# Editing a minibinder against a Streptomyces Fic toxin

The target is the toxin component of a Fic family toxin-antitoxin system from Streptomyces.

Target sequence: MDLHIDVPWILQVAEVAGAADPAPDDYGIPVAAVACHRAELLETPVYEGPYARAAALVHILGRCRWLERSNMAVAAATGVMYLEASGIPVKPTREDAVALRDMLRDPACTTARLATLLQTWPRST

Starting binder: MEFFLRLLGFGFSGRSEKEERRAFVRVMETVFDLAILFAELEGDEEEAREWKELYRLFKEFAEHFGDESGEEFLEYFRERWRILFR

Folding the sequences together gives this model.
């Protein structure tokens, strides 16, 4: 099932995962993230599957500063909550979080590489 | 703050209410772990401490959230949350 979220959903994630309820500096960024993960080209989804759609959200929210603080944590939490809402239980480790941060800071970061990274998050134990 | 409590009441959809509550608790614990981790990676010890305190309060809430008194516990959790963030 294709899960599409909206701007209020992202703002709720920011309220939960942001330190001291950070104020948005640029509401255009979550609008762009919503549009991105829903994107279609010639009536075909650009991002197919929950990992690609999560990566589309995380890519924008983690690389475009839009909160006065906690942008990275909110981006990571968005990925977690999106995958969980898509029926994929995840349990990222400290290494996974560091890898995410490093990838988001890398100028060569792409949604495809982020999607591959997110595919390592579903772990048992 | 009351917006956190709204999130608790309108979380993820699923088949049974009990399964939804457990999933919500699991997801929030993961979010707290990430929030603490990123605060530590940035060297913000005060933020990390504040997240750990909130996480502990959330764990107390979670022990009651899975019970039949879930609605009653929301009131308990709101009061504890106000104390922590005042």
């Amino acid at each position: 099932m294709d899960l599409h979220i909206d701007v209020p959903w992202i703002l709720q994630v920011a309220e939960v995962a942001g330190a001291a309820d950070p104020a948005p500096d640029d509401y255009g960024i979550p609008v762009a993230a919503v549009a991105c993960h829903r994107a279609e080209l010639l009536e075909t989804p650009v991002y197919e599957g929950p990992y690609a759609r999560a990566a589309a959200l995380v890519h924008i929210l983690g690389r475009c500063r839009w909160l006065e603080r906690s942008n990275m944590a909110v981006a990571a939490a968005t990925g977690v909550m999106y995958l969980e809402a898509s029926g994929i239980p995840v349990k990222p480790t400290r290494e996974d979080a560091v890898a995410l941060r490093d990838m988001l800071r890398d100028p060569a970061c792409t949604t495809a590489r982020l999607a591959t990274l997110l595919q390592t998050w579903p772990r048992s134990t | 703050m009351e917006f956190f409590l709204r999130l608790l009441g309108f979380g993820f959809s699923g088949r049974s209410e009990k399964e939804e509550r457990r999933a919500f608790v699991r997801v929030m614990e993961t979010v707290f772990d990430l929030a603490i981790l990123f605060a530590e990676l940035e060297g913000d010890e005060e933020e990390a401490r504040e997240w750990k305190e909130l996480y502990r309060l959330f764990k107390e809430f979670a022990e009651h959230f899975g019970d039949e008194s879930g609605e009653e516990f929301l009131e308990y959790f709101r009061e504890r949350w106000r104390i922590l963030f005042r």

None of these binders has been made or tested, so every structure and binding effect here is a prediction.

## M28V, L34Q and L37F

After these replacements, the binder is predicted to hold the target about as tightly as the starting design, which remains the current lead. All sit on helix 2. V28 loses touch with target V16, Q34 keeps leucine's contacts with target A76 and P92 while hydrogen-bonding to the P92 backbone, and F37 reaches target T93. Gains and losses may cancel.

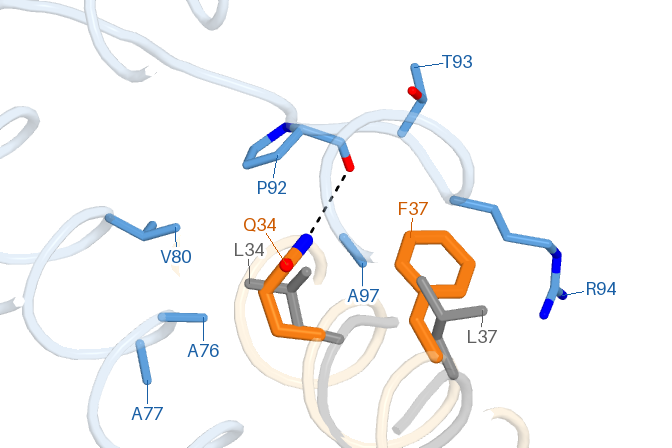
L34Q and L37F near target A76, P92 and R94, with old side chains gray, new ones orange and target residues blue. Each close-up shows one of several predicted models, with close polar atoms joined by dashes; the description keeps to bonds found in a majority of the models.

## F4A, M28E, A35L and E47Y

With these in place, predicted binding falls. Small A4 in helix 1 and charged E28 both let go of target V16. L35 finds target A17 as binder V31 loses it, and Y47 keeps contact with target A19. Uncovering the hydrophobic V16 may be the cost.

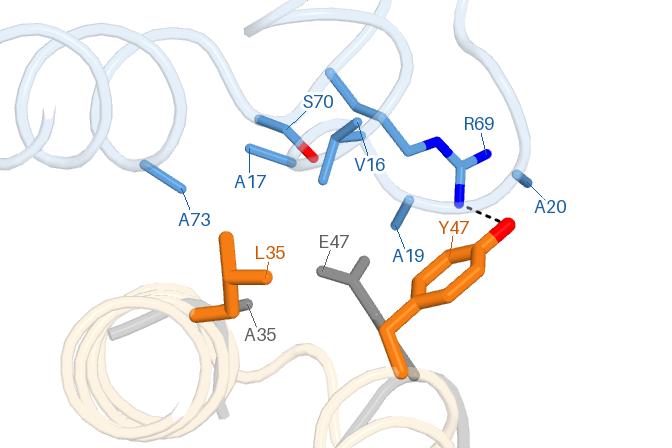
E47Y and A35L near target A17, A19 and R69.

## V27L, V31L and F38L

Under these helix 2 replacements, modelled binding is unaffected. L27 and L31 both lose target M81, and L38 keeps only M72 from the target patch of M72, A73, A76 and A97. Binder L41 and E42 pick up target R101 and M72, respectively, perhaps compensating.

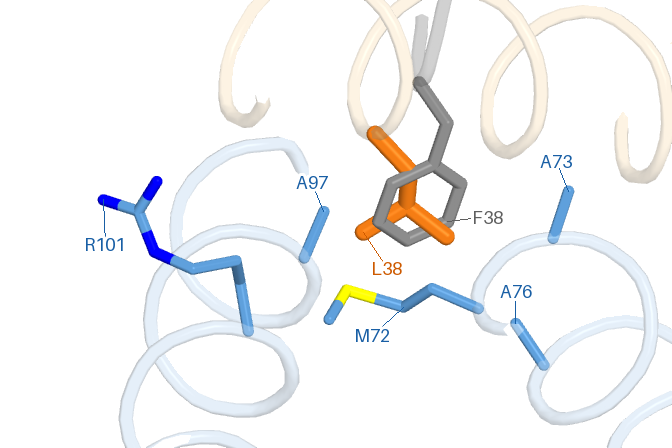
F38L near target M72, A73, A76 and A97.

## F4Y, F12Y, R26M and E47D

This design is expected to bind the target less readily. Y4 still rests on target V16, but Y12, in the first loop, leaves target A85. Uncharged M26 cannot keep the salt bridge to target E84, and the shorter D47 only grazes target A19. These losses cannot be weighed separately.

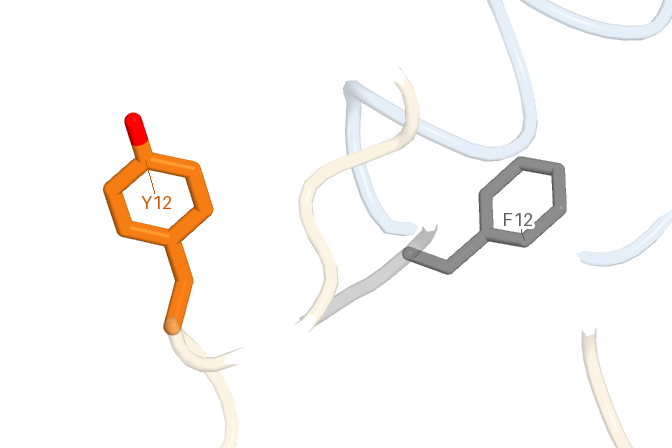
F12Y, with the old binder laid onto the new pose and no target residue close enough to draw.

## F4L, V27A and F38Y

After these replacements, the modelled binder grips more tightly, and all are carried forward in the new current lead. Y38 keeps phenylalanine's packing on target M72, A73, A76 and A97, and adds a hydrogen bond to the A97 backbone. A27 still touches target M81 and E84, binder F24 joins it on M81, and L4 releases target V16. The hydrogen bond is an appealing explanation, though Y38 is not tried alone.

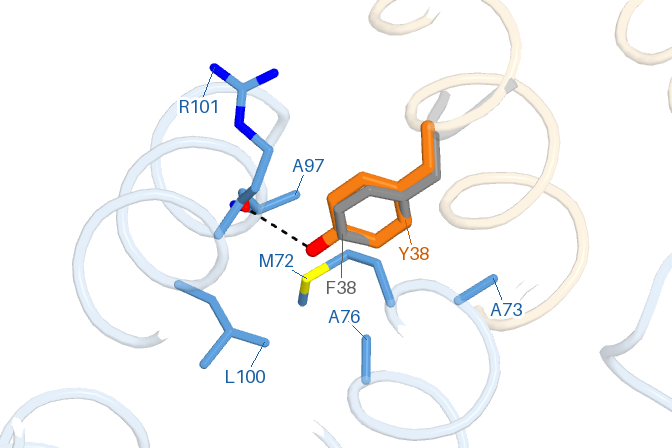
F38Y near target M72, A73, A76 and A97.

## L7I, L8N, R26E and T30E

With these in place, computed binding stays level. I7 and N8 lose contact with the target, and E26 turns a salt bridge with target E84 into a meeting of like charges. E30, however, forms salt bridges with target K91 and R123. An acid suits those basic neighbors and may offset the losses.

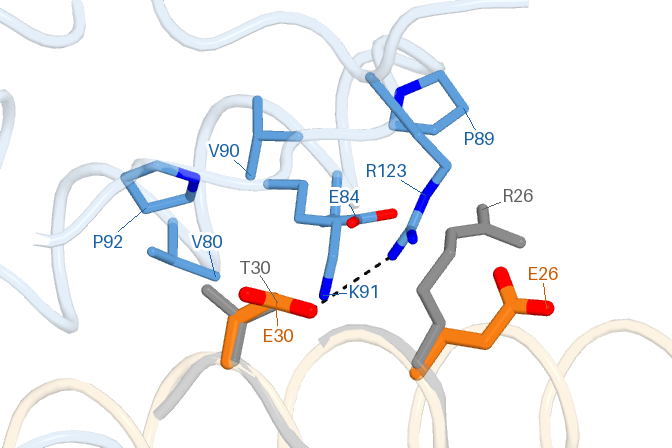
T30E and R26E near target E84, K91 and R123.

## L7E, V31G, E42Q and F85M

Under these replacements, predicted binding is worse. Glycine has no side chain to cover target A17, A77 and M81 as V31 does, and it tends to destabilize helices. E7 loses a backbone hydrogen bond to target W9, and Q42 loses a salt bridge to target R105. M85, in helix 4, keeps target A19 and A20. V31G is a plausible culprit among several.

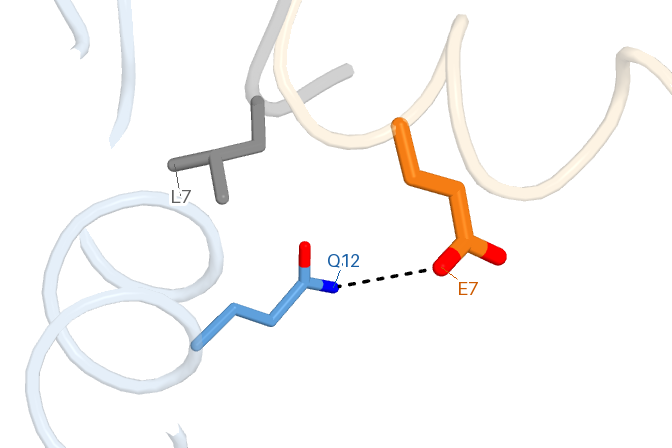
L7E near target Q12, with the old binder laid onto the new pose.

## F3L, L8R and E40D

The binder is expected to bind as before. Its positions 3 and 8 contribute little contact with either side chain. The shorter D40, on helix 2, loses the salt bridge to target R94, suggesting that this pairing is dispensable.

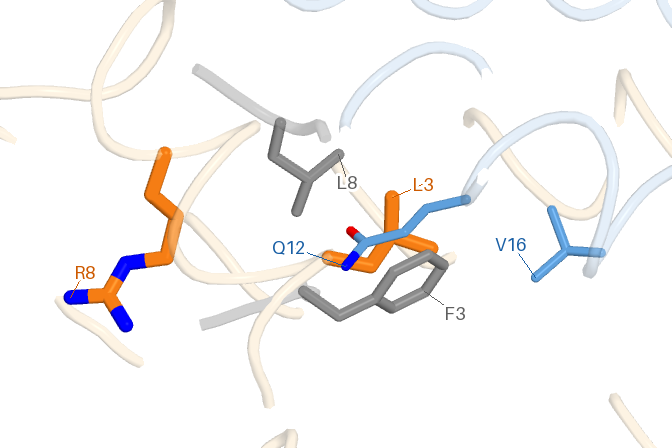
L8R and F3L near target Q12 and V16, with the old binder laid onto the new pose.

## L8K, A27V and L37M

After these replacements, the predicted hold is about as tight as the current lead's. K8 makes no lasting contact, V27 touches the same target residues as alanine, and M37 extends to target T93. Restoring valine at no clear cost hints that V27A did not drive the earlier gain.

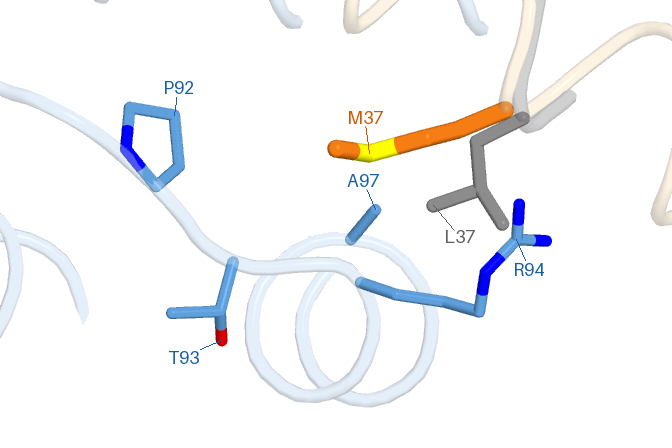
L37M near target T93, R94 and A97.

## L8T, Y38D and L41A

With these in place, predicted binding falls sharply, and the complex is too uncertain for its contacts to be read. In the current lead, Y38 covers the target's M72 and alanine patch, while L41 rests on target V98. Aspartate would put a charge against that nonpolar surface, and alanine would shorten the neighboring support. Together they probably undo this end of the interface.

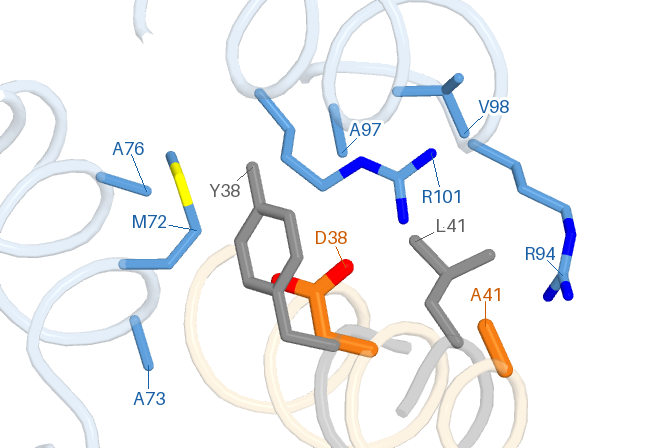
Y38D and L41A near target M72, A97 and V98, with the variant laid onto the earlier design's pose.

## F3R, G11S, E50I and W81K

Under these replacements, modelled binding is better, and the design becomes the current lead with all of them kept. R3, S11 and I50 make no steady target contact. In helix 4, K81 trades tryptophan's packing on target V16 for hydrogen bonds to the backbone of target E15, V16 and G18. Lysine's positive tip suits the carbonyls exposed where a helix ends. Binder L4 and L8 also gain target Q12, and E47 pairs with target R69, so the credit may be shared.

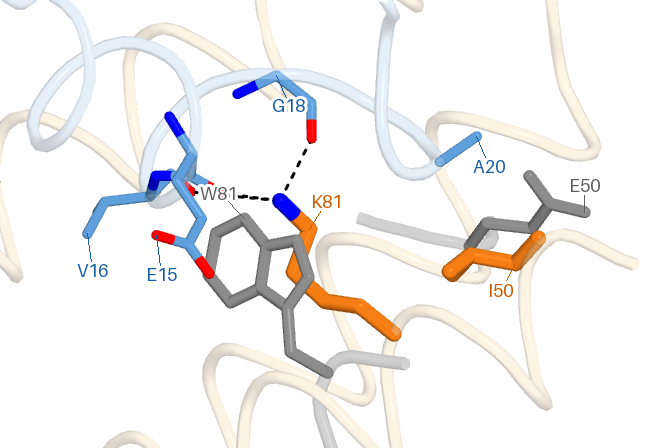
W81K and E50I with target E15, V16, G18 and A20, and the old binder laid onto the new pose.

## D33E, F85L and R86S

This design is predicted to bind less readily. E33 preserves the salt bridge to target K91, and position 86 stays clear of the target. L85 keeps target A20 but loses A19, so the broad phenylalanine ring may cover this loop better.

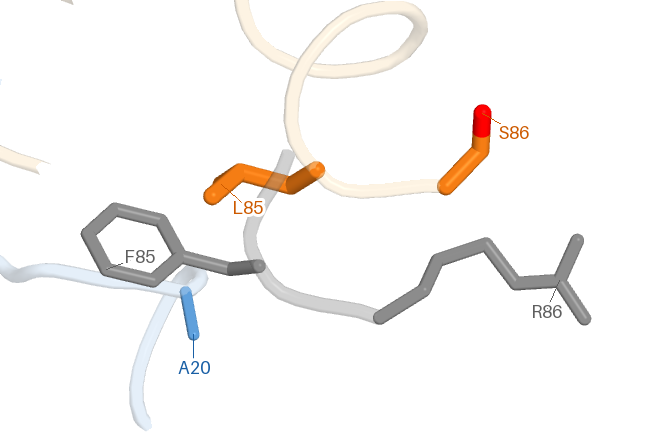
F85L and R86S near target A20, with the old binder laid onto the new pose.

## M28I, D33E and E47L

After these replacements, the binder's computed grip roughly matches the current lead's. I28 shifts from target V16 to M81, E33 again pairs with target K91, and L47 gives up target A19 and the R69 salt bridge. That bridge looks optional, and D33E now seems a less likely cause of the previous decline.

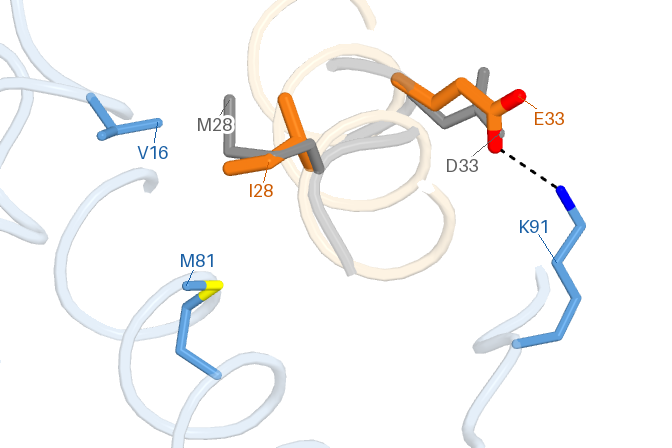
M28I and D33E near target V16, M81 and K91.

## F12R, R15T, W51N and K81R

With these in place, expected binding drops. In helix 3, the small N51 only brushes the target A17 to A19 stretch that tryptophan covers. T15 loses hydrogen bonds to the backbone of target E84 and A85, while R12 leaves the target's N-terminus to bond with A85. R81 gains a salt bridge to target D21 but loses the V16 hydrogen bond. The new polar contacts apparently do not repay the losses.

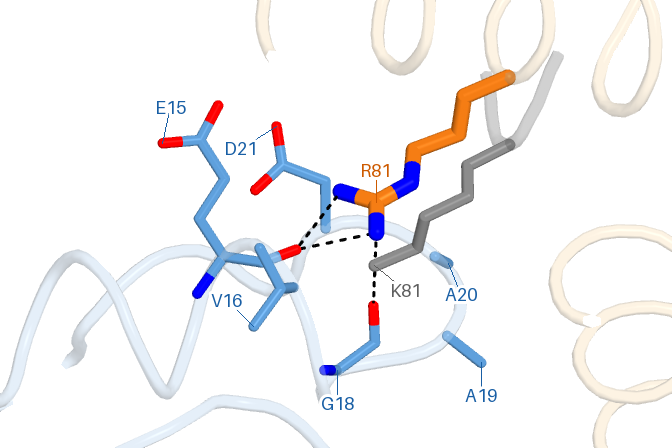
K81R near target E15, V16, G18 and D21.

## F12R, R26D and R86S

Under these replacements, predicted binding is essentially unchanged. R12 now lies against target M1 and L3, and S86 remains out of contact. D26 loses the salt bridge to target E84 but also removes a positive charge near target R123. Since F12R and R86S are tolerated here, suspicion for the earlier declines shifts toward their companions, including W51N and F85L.

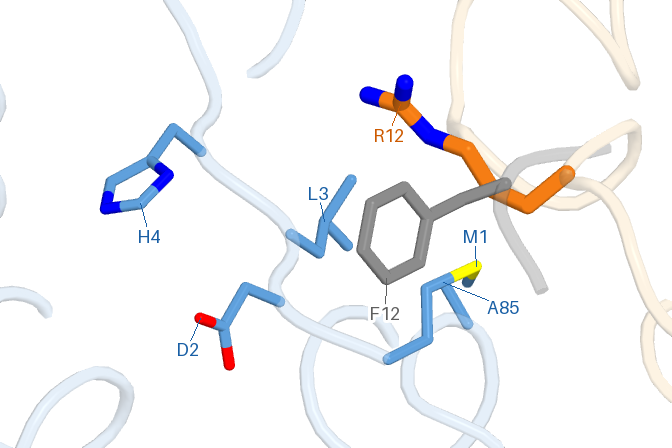
F12R near target M1, D2 and L3.

## R26S, W51R and R78E

The modelled binder now binds less readily. R51 hydrogen-bonds to target S70 and the A17 backbone but loses tryptophan's broad packing. E78, in helix 4, reverses the charge that pairs with target E15 and loses contact. S26 exchanges the target E84 bridge for a hydrogen bond to R123. Position 26 has tolerated losing that bridge, making 51 and 78 likelier causes.

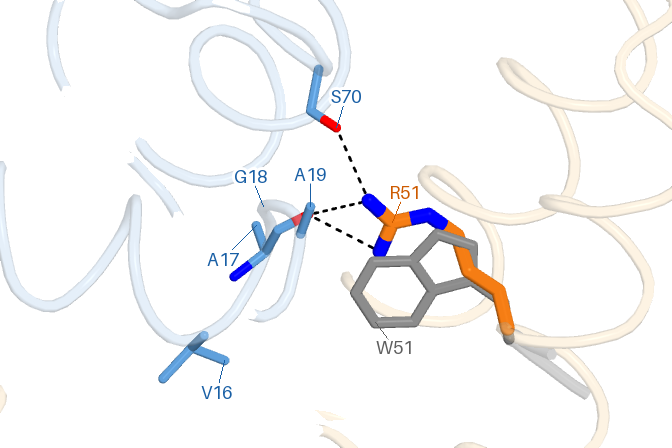
W51R near target A17, G18, A19 and S70.

## S13D, L34F and Y38K

After these replacements, the predicted hold is looser than the current lead's. D13 remains marginal, and the larger F34 extends to target V80, A97 and W121. K38, though, loses all of tyrosine's packing and its hydrogen bond. As with aspartate, a charge seems poorly suited to this nonpolar patch.

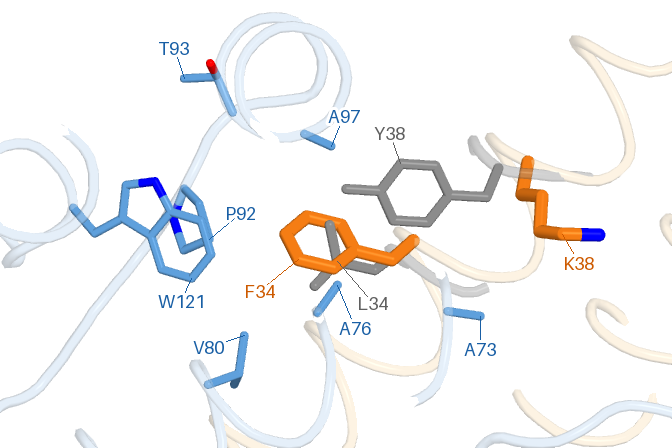
L34F and Y38K near target A73, A76, A97 and W121.

## F10K, A23N, L37Q and K81W

With these in place, computed binding falls. K10, in the first loop, abandons phenylalanine's packing on target M81, E84 and A85. N23 stays peripheral, and Q37 adds a hydrogen bond to target R94. W81 returns to target V16 without lysine's backbone hydrogen bonds. This fits a useful role for K81, but losing F10 could matter as much.

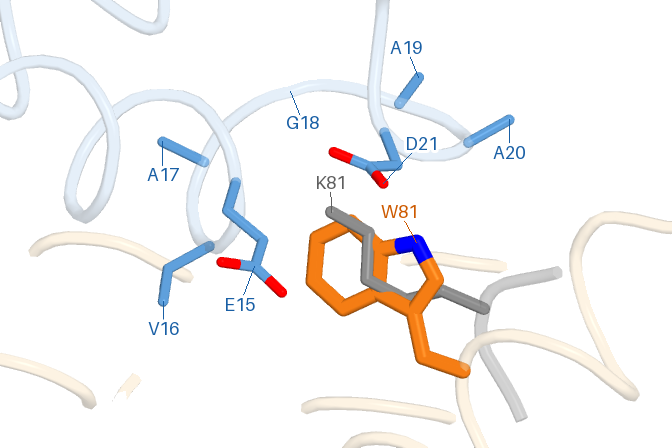
K81W near target E15, V16 and G18.

## What this target wants from a binder

The best design carries F3R, F4L, G11S, V27A, F38Y, E50I and W81K. It is predicted to bind far better than the starting design, with a confidently modelled interface.

Final binder: MERLLRLLGFSFSGRSEKEERRAFVRAMETVFDLAILYAELEGDEEEARIWKELYRLFKEFAEHFGDESGEEFLEYFRERKRILFR

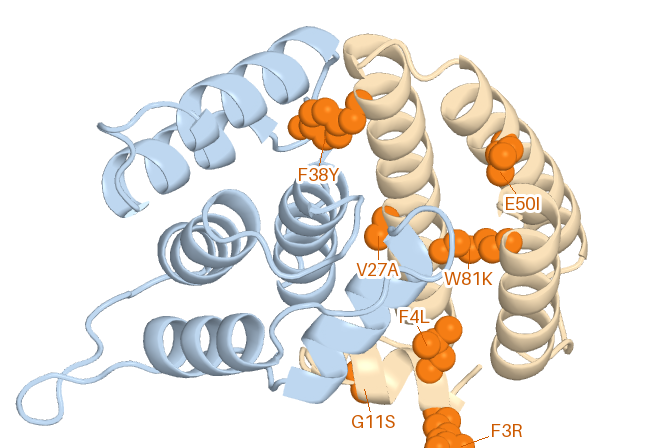
The final complex, with the target pale blue, the binder pale orange and side chains that differ from the start as orange spheres.

Because replacements always come in groups, each position's role is an inference. The predictions favor a largely hydrophobic face on binder helix 2. Position 31 suits valine or leucine against target A77 and V80, and L41 rests on target V98. Position 38 suits a bulky, uncharged side chain over target M72, A73, A76 and A97, with tyrosine also offering a backbone hydrogen bond.

Around that core, the predictions favor keeping aromatic rings: binder F10 on target M81, E84 and A85, and binder W51 and F85 on the target loop around A19. They also favor positive side chains at the end of the target helix carrying E15, with K81 meeting its backbone and R78 pairing with E15 itself.

Salt bridges from binder positions 26, 40 and 47 appear negotiable, and positions 27, 28 and 37 accept several nonpolar side chains. The predictions argue against a charge at 38, glycine at 31, and trading the aromatic side chains at 10, 51 or 85 for smaller or polar ones.